# Reading the interface between a minibinder and a Frigoribacterium deaminase-domain protein

Target sequence: MTDRDDTFTALSVQRALENVEAGGKPFACLLVRDGEVVVEAVNHVAQTGDPTAHAEIRAIRAAAEQGITDLRGVVAYVTAYPCPMCLGALYYAQPDRVVYAVSREEEGEHYEDGNRLMSLATFYDEYAKGIDDRALPAEHGTADDATAPFVAWTARHAS

Starting binder sequence: QSIADLRAQIAPARAQNRELAARLRARARAGAGDDAESRALTRQLLRVLKQLVKLHYQLFQLEEAQRRARRRRSGSGGSRRQ

Structure prediction before any mutation:
Amino acid sequence: MTDRDDTFTALSVQRALENVEAGGKPFACLLVRDGEVVVEAVNHVAQTGDPTAHAEIRAIRAAAEQGITDLRGVVAYVTAYPCPMCLGALYYAQPDRVVYAVSREEEGEHYEDGNRLMSLATFYDEYAKGIDDRALPAEHGTADDATAPFVAWTARHAS
Amino acid sequence: QSIADLRAQIAPARAQNRELAARLRARARAGAGDDAESRALTRQLLRVLKQLVKLHYQLFQLEEAQRRARRRRSGSGGSRRQ
């Protein structure tokens, strides 16, 4: 029995509520190593108009700016279970684990995200669709030697 | 301050948190979620959350100190005569 997770889960909720009082969306992310908060961030979408300024994204970027690029030993504490964008970012950042305070279902009972192409209720379902079935159209364009950048990268880093 | 003392302080703070949250939810359902009383309830809820964070952190620190003390006693006893 340790209260470490309870401590930082509660802190993520406190930071999220502080952000609401300041006019922001109700989301925070804490990166914690060895019981110490090394980075914290809140959602800045409402403040900046940047639709990607989610707490998790801002926390990962802030860690990189501080030279913290190896997240082994780090636990990410988030107010709500990550959206697909933030979950993908966390997979790239590679913390040891993610601890969330509010499930998607609990969040949905109290919060509407207002996104046109993907909603809180459906955004993981949207990612499971085939390319042709998604609400955001995607088309395969053509270009001569389109793979050349990948060939060049691989040749430069093969040995 | 003991682990039992800290847990005894956490329990009533959790109860207060639940009560304040319930009052705020009831006001939101009644269409009063953005008035002055609801903002005051939100500030009270934030104060209770800050108290809970402080108490949980103190509990975590005390448990870590006790774990370190147990490891030192076990390690010292184990390495003394082997």
């Amino acid at each position: 029995m340790t209260d470490r997770d309870d401590t930082f889960t509660a802190l993520s909720v406190q930071r999220a509520l502080e952000n609401v009082e300041a006019g922001g969306k109700p989301f925070a992310c804490l990166l914690v190593r060895d019981g110490e908060v090394v980075v914290e961030a809140v959602n800045h979408v409402a403040q900046t108009g940047d639709p990607t300024a989610h707490a998790e994204i801002r926390a990962i970027r802030a860690a990189a700016e501080q030279g913290i690029t190896d997240l082994r030993g780090v636990v990410a504490y988030v107010t709500a279970y990550p959206c697909p964008m933030c979950l993908g970012a966390l997979y790239y950042a590679q913390p040891d684990r993610v601890v969330y305070a509010v499930s998607r279902e609990e969040e949905g009972e109290h919060y509407e995200d207002g996104n046109r192409l993907m909603s809180l209720a459906t955004f993981y379902d949207e990612y499971a669709k085939g390319i042709d079935d998604r609400a955001l159209p995607a088309e395969h364009g053509t270009a001569d030697d389109a793979t050349a950048p990948f060939v060049a990268w691989t040749a430069r880093h093969a040995s | 301050q003991s682990i039992a003392d800290l847990r005894a302080q956490i329990a009533p703070a959790r109860a207060q948190n639940r009560e304040l949250a319930a009052r705020l939810r009831a006001r939101a359902r009644a269409g009063a979620g953005d008035d002055a009383e609801s903002r005051a309830l939100t500030r009270q809820l934030l104060r209770v959350l800050k108290q809970l964070v402080k108490l949980h952190y103190q509990l975590f620190q005390l448990e870590e100190a006790q774990r370190r003390a147990r490891r030192r006693r076990s390690g010292s006893g184990g390495s003394r005569r082997q």

The target was a CMP/dCMP-type deaminase domain-containing protein from Frigoribacterium, and the binder was an 82-residue minibinder. The site lay mainly along a helical stretch near the target's N terminus, running from Asp3 and Arg4, through Thr7, Ala10, Leu11, Val13 and Gln14, to Leu17, Glu18 and Glu21. The binder's second helix ran alongside it in the opposite direction.

All structures and effects on binding described here were predicted by computation, not measured. Each round made substitutions in the baseline, the best binder up to that point.

## The charged ends of the site

Round 1 introduced p.Glu63Arg where the binder's glutamate had sat close to the like-charged target Asp3. The variant ranked better and became the baseline. Arg63 lay against Asp3 and formed a salt bridge with it, so the gain probably came from turning repulsion into attraction.

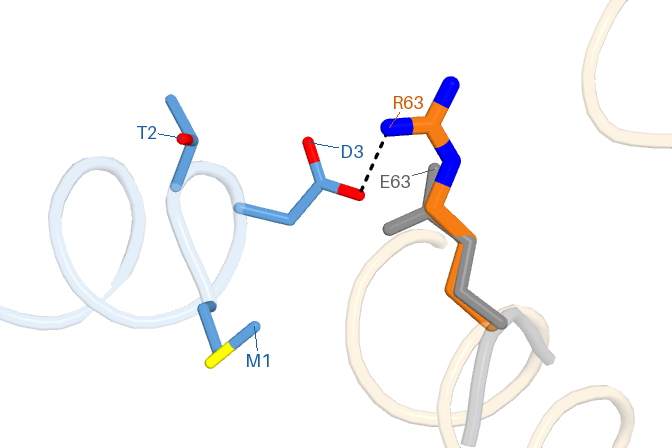
The p.Glu63Arg substitution, with the old side chain in gray, the new one in orange, and target Met1, Thr2 and Asp3 in blue. Each close-up shows one of several predicted models, with close polar atoms joined by dashes; the text follows the consensus of the predictions, so the two can differ.

Round 2 made p.Thr42Asn at the other end, where the threonine had touched target Leu17 and Glu21. This was predicted to weaken binding greatly and was not kept. The model could not place the binder reliably, leaving no new contacts to read. Asparagine is more polar and lacks threonine's methyl group, which may have made it a poor neighbour for Leu17.

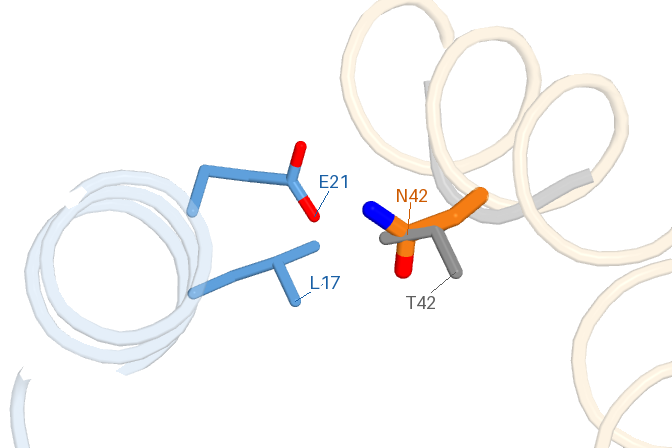
The p.Thr42Asn substitution beside target Leu17 and Glu21.

Round 3 combined p.Lys50Arg/p.Phe60Gln. The lysine had rested against target Gln14, and the phenylalanine against target Asp3, Arg4 and Gly35. The pair ranked far higher, and both were carried forward. Arg50 kept the Gln14 contact and added a salt bridge to target Glu18, while Gln60 stayed against Asp3 and Arg4 and hydrogen-bonded to target Thr7. Binder Tyr57 lost its backbone hydrogen bond with Thr7, and binder Leu59 its contact with Asp3. The new polar interactions plausibly outweighed those losses, though neither substitution was tested alone.

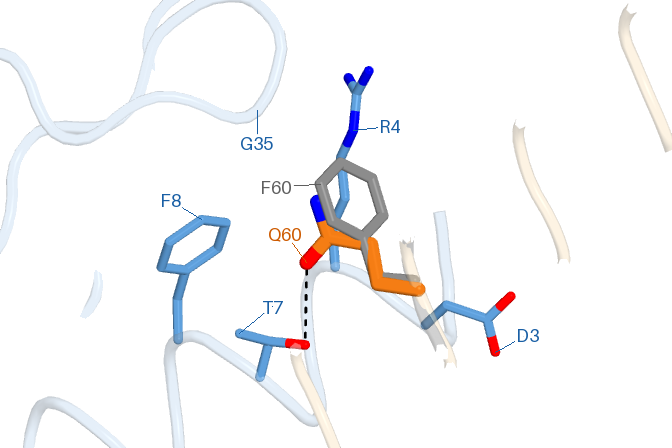
The p.Phe60Gln substitution among target Asp3, Arg4, Thr7, Phe8 and Gly35.

In round 4 came p.Leu49Phe/p.Gln60Glu/p.Arg63Gln. The leucine had contacted target Val13, Gln14 and Leu17; the glutamine had met target Asp3, Arg4 and Thr7; and the arginine had paired with Asp3. By the model, this variant was far less likely to bind, and the baseline stood. No dependable complex emerged. Removing a positive charge while adding a negative one near Asp3 may have been costly, as may crowding from the ring at position 49.

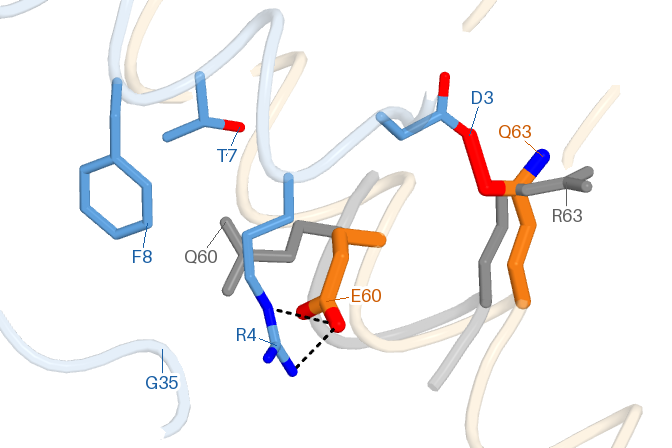
The p.Gln60Glu/p.Arg63Gln substitutions with target Asp3, Arg4, Thr7, Phe8 and Gly35.

## The face from target Thr7 to Glu21

Round 5 tested p.Leu46Thr/p.Arg50Val. Binder Leu46 had lain against target Leu17 and Glu18, and Arg50, a helical turn away, had reached target Gln14 and Glu18. The design ranked far worse and was dropped. Its position on the target was uncertain, but valine could not have kept the salt bridge. Both replacements were also shorter and branched at the beta carbon, a shape that helices tend to accommodate less well.

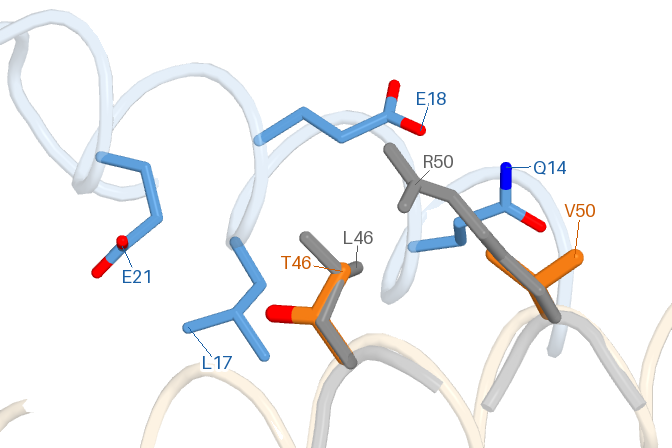
The p.Leu46Thr/p.Arg50Val substitutions opposite target Gln14, Leu17, Glu18 and Glu21.

Round 6, p.Arg43Phe/p.Leu46Gly/p.Arg50Asn, changed the same partners of target Gln14, Leu17 and Glu18, plus an arginine that had only grazed target Glu21. Predicted binding weakened sharply, so the baseline was retained. The model settled on no clear arrangement. Losing the leucine side chain and the Glu18 salt bridge was a reasonable explanation, perhaps compounded by glycine loosening the helix.

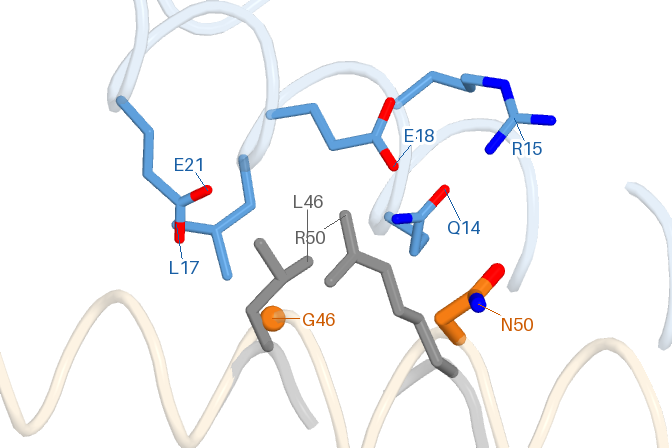
The p.Leu46Gly/p.Arg50Asn substitutions near target Gln14, Arg15, Leu17, Glu18 and Glu21.

Round 7 paired p.Arg43Pro/p.Tyr57Thr. The arginine had made only its glancing contact with target Glu21, whereas the tyrosine had leaned on target Thr7 and Phe8. This variant ranked far lower and was set aside. With no trustworthy structure, two explanations remained open: proline may have distorted the binding helix, and threonine may have been too small to replace the aromatic ring.

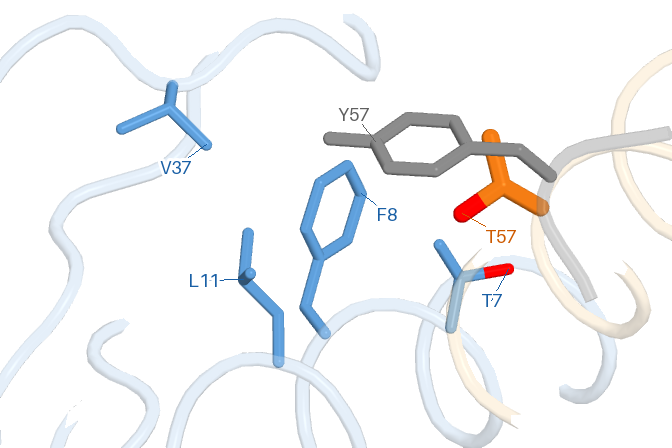
The p.Tyr57Thr substitution with target Thr7, Phe8, Leu11 and Val37.

Round 8 brought p.Leu46Arg/p.Val53Ile. The leucine had covered target Leu17 and Glu18, and the valine had nestled among target Ala10, Leu11 and Gln14. The model judged binding much less likely, and neither change was kept. It gave no reliable contacts. Although arginine might seem suited to Glu18, nonpolar contact with Leu17 may have mattered more; alternatively, isoleucine may have overfilled the valine's space.

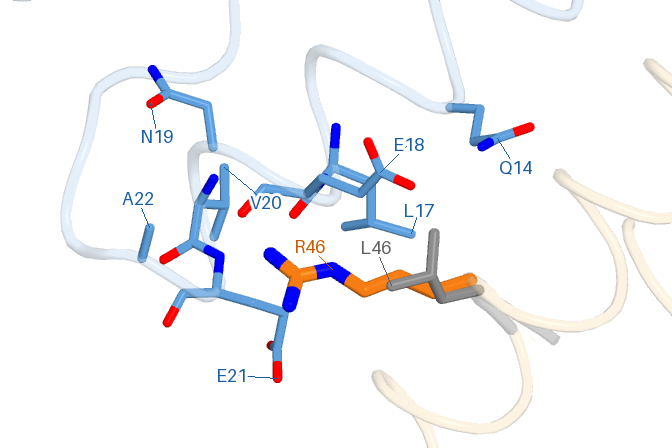
The p.Leu46Arg substitution facing target residues including Gln14, Leu17, Glu18 and Glu21.

Round 9 applied p.Arg43Glu/p.Tyr57His, again replacing the arginine near target Glu21 and the tyrosine against target Thr7 and Phe8. It ranked far below the baseline, which stayed in place. The binding geometry was unresolved. Glutamate may have repelled Glu21, or the smaller histidine may have covered too little surface. Because binder Tyr57 was only ever changed together with Arg43, its own importance remained uncertain.

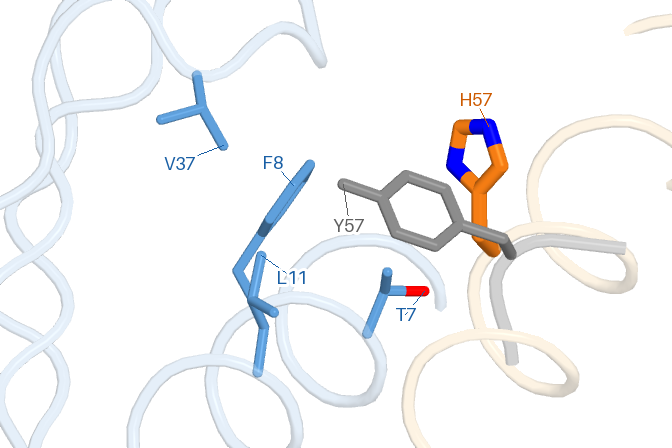
The p.Tyr57His substitution beside target Thr7, Phe8, Leu11 and Val37.

Round 10 introduced p.Thr42Phe/p.Leu52Val. The threonine had touched target Leu17 and Glu21, while the leucine had no persistent target contact. The pair was predicted to strengthen binding and became the baseline. Phe42 kept both neighbours and also reached target Val20; Val52 stayed off the interface, and binder Leu49 lost contact with Leu17. Broader hydrophobic coverage by the ring was the likelier cause, consistent with the asparagine result, although a contribution from Val52 could not be excluded.

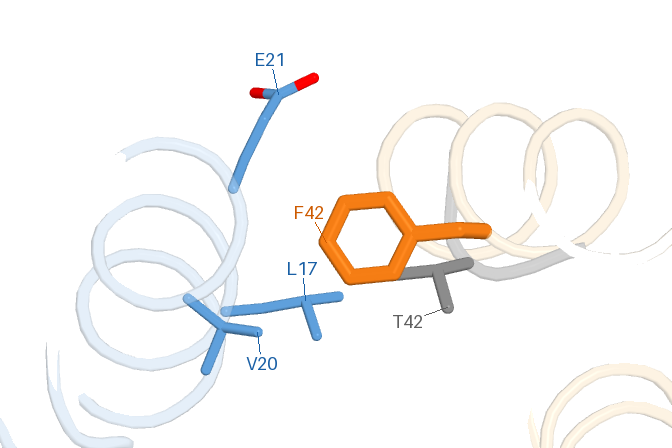
The p.Thr42Phe substitution with target Leu17, Val20 and Glu21.

Round 11 made p.Val53Thr, replacing the valine among target Ala10, Leu11 and Gln14 with a polar residue of similar shape. The ranking was essentially unchanged, and valine stayed. Thr53 touched Leu11 and hydrogen-bonded to Gln14 but left Ala10, while binder Leu49 traded its Gln14 contact for target Leu17. The hydrogen bond may have roughly repaid the lost nonpolar contact.

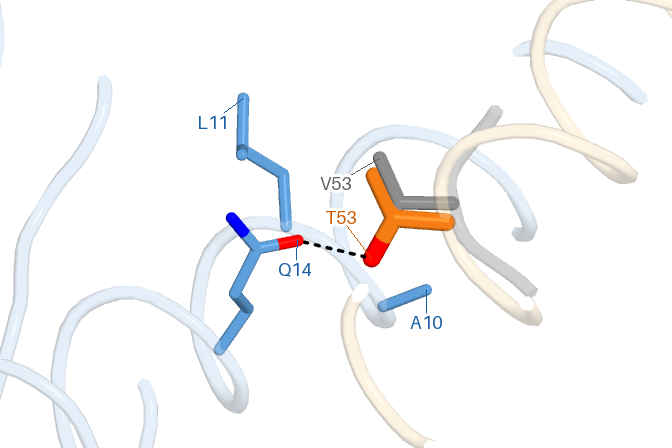
The p.Val53Thr substitution among target Ala10, Leu11 and Gln14.

## Around target Asp3 and back along the helix

Round 12 tested p.Arg63His/p.Arg67Pro. In this baseline, both arginines had formed salt bridges with target Asp3. The variant ranked about the same and was not adopted. His63 touched Asp3 and hydrogen-bonded to it, while Pro67 made no lasting target contact. A hydrogen-bonding partner therefore seemed adequate for Asp3, and proline may have been tolerated because it lay beyond the main binding stretch.

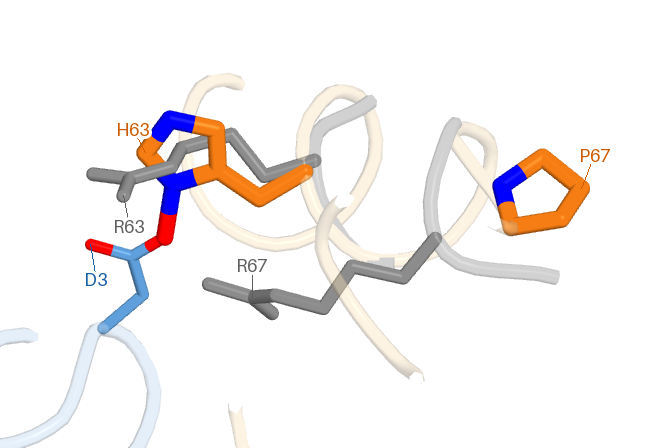
The p.Arg63His/p.Arg67Pro substitutions near target Asp3.

Round 13 combined p.Arg50Thr/p.Gln60Asp. The arginine had engaged target Gln14 and Glu18, and the glutamine target Asp3, Arg4 and Thr7. A large weakening of binding was predicted, and the variant was discarded. No convincing placement was found. The likely liabilities echoed earlier rounds: loss of the Glu18 salt bridge and an acidic side chain beside Asp3.

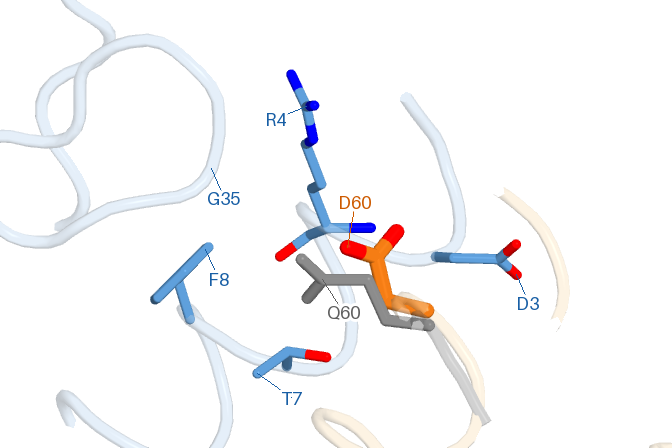
The p.Gln60Asp substitution with target Asp3, Arg4, Thr7, Phe8 and Gly35.

Round 14, p.Phe42Leu/p.Gln60Ala, replaced the ring spanning target Leu17, Val20 and Glu21 and the glutamine that met target Asp3, Arg4 and Thr7. It ranked lower, leaving the baseline intact. Leu42 no longer reached Val20, and Ala60 touched only Asp3. Binder Leu46 gained contact with Glu21, but binder Arg67 lost its salt bridge to Asp3. Reduced reach at either substituted position could have explained the decline.

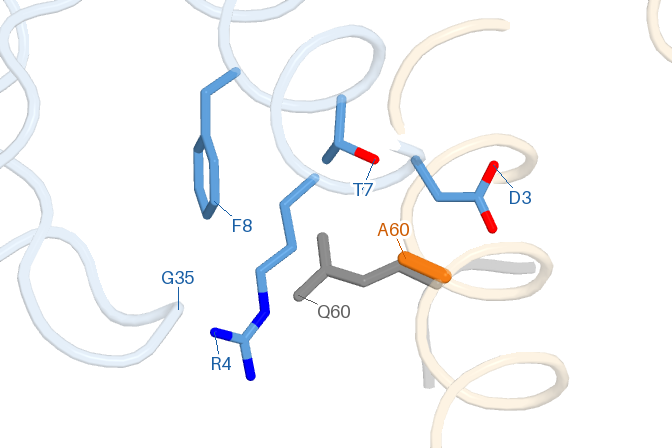
The p.Gln60Ala substitution beside target Asp3, Arg4, Thr7, Phe8 and Gly35.

Round 15 made p.Leu49Gln where the leucine had been touching target Val13 and Gln14. By the model, the variant was more likely to bind, and it became the baseline. Gln49 kept those contacts, reached target Leu17 and hydrogen-bonded to the backbone of target Ala10. Glutamine probably suited this spot because its methylene groups preserved the packing while its amide found a partner, offsetting the usual cost of burying a polar group.

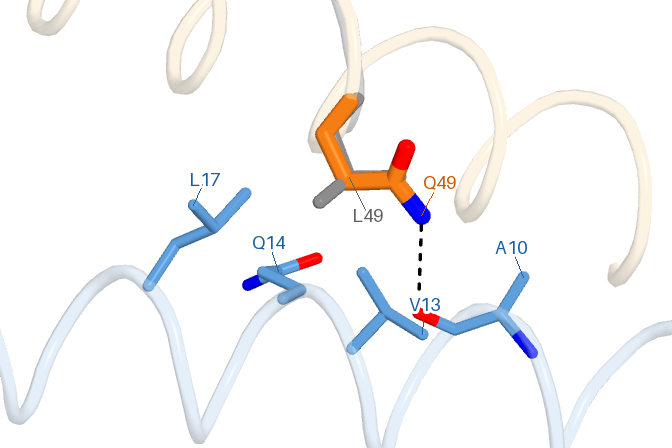
The p.Leu49Gln substitution with target Ala10, Val13, Gln14 and Leu17.

Round 16 introduced p.Val48Gly/p.Gln60Met/p.Gly77Ala. Of the old residues, only the glutamine had consistently met the target, touching Asp3 and Arg4 and hydrogen-bonding to Thr7. The design ranked higher, and all three changes were kept. Met60 gave up the hydrogen bond but lay across target Asp3, Arg4, Thr7 and Phe8, while Gly48 and Ala77 had no regular target partners. The long, flexible methionine may have fitted this surface more fully, though indirect effects of the other substitutions were not ruled out.

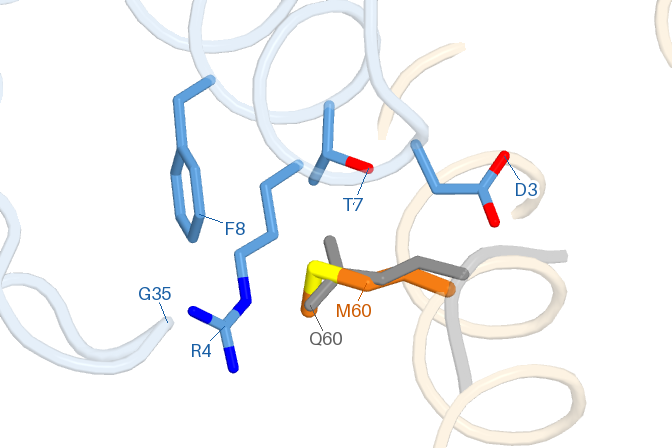
The p.Gln60Met substitution among target Asp3, Arg4, Thr7, Phe8 and Gly35.

## The whole interface

The round 16 design was the best overall and ranked far better than the start. It carried p.Thr42Phe/p.Val48Gly/p.Leu49Gln/p.Lys50Arg/p.Leu52Val/p.Phe60Met/p.Glu63Arg/p.Gly77Ala, and its interface was predicted with confidence.

Final binder sequence: QSIADLRAQIAPARAQNRELAARLRARARAGAGDDAESRALFRQLLRGQRQVVKLHYQLMQLREAQRRARRRRSGSAGSRRQ

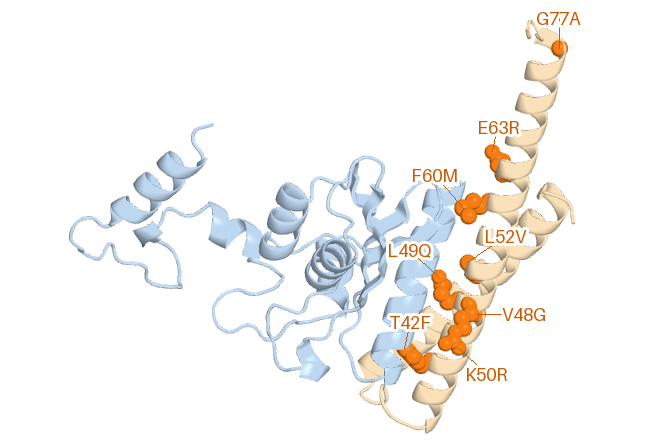
The final complex, with the target in pale blue, the binder in pale orange, and side chains that differ from the start as orange spheres.

The predictions favored a binder helix that covered the target's nonpolar surface and complemented its charges. At one end, that meant a large hydrophobic side chain at binder position 42 over target Leu17 and Val20, with binder Leu45 and Leu46 also against Leu17 and binder Arg50 paired with target Glu18. In the middle, the model preferred glutamine at position 49, bonded to the target backbone, and accepted a compact valine or threonine at 53.

Toward the target's N terminus, the predictions favored a long, uncharged, flexible side chain at binder position 60 and arginine or histidine at 63 for target Asp3. Binder His56 and Tyr57 remained against target Thr7, binder Glu64 paired with target Arg4, and binder Arg25 touched target His110, though none of these was tested alone.

The changes to avoid, mostly inferred from combined substitutions, were acidic residues facing target Asp3, short replacements at binder positions 46, 50, 57 and 60, asparagine at 42, arginine at 46, and proline within the contacting stretch of the helix.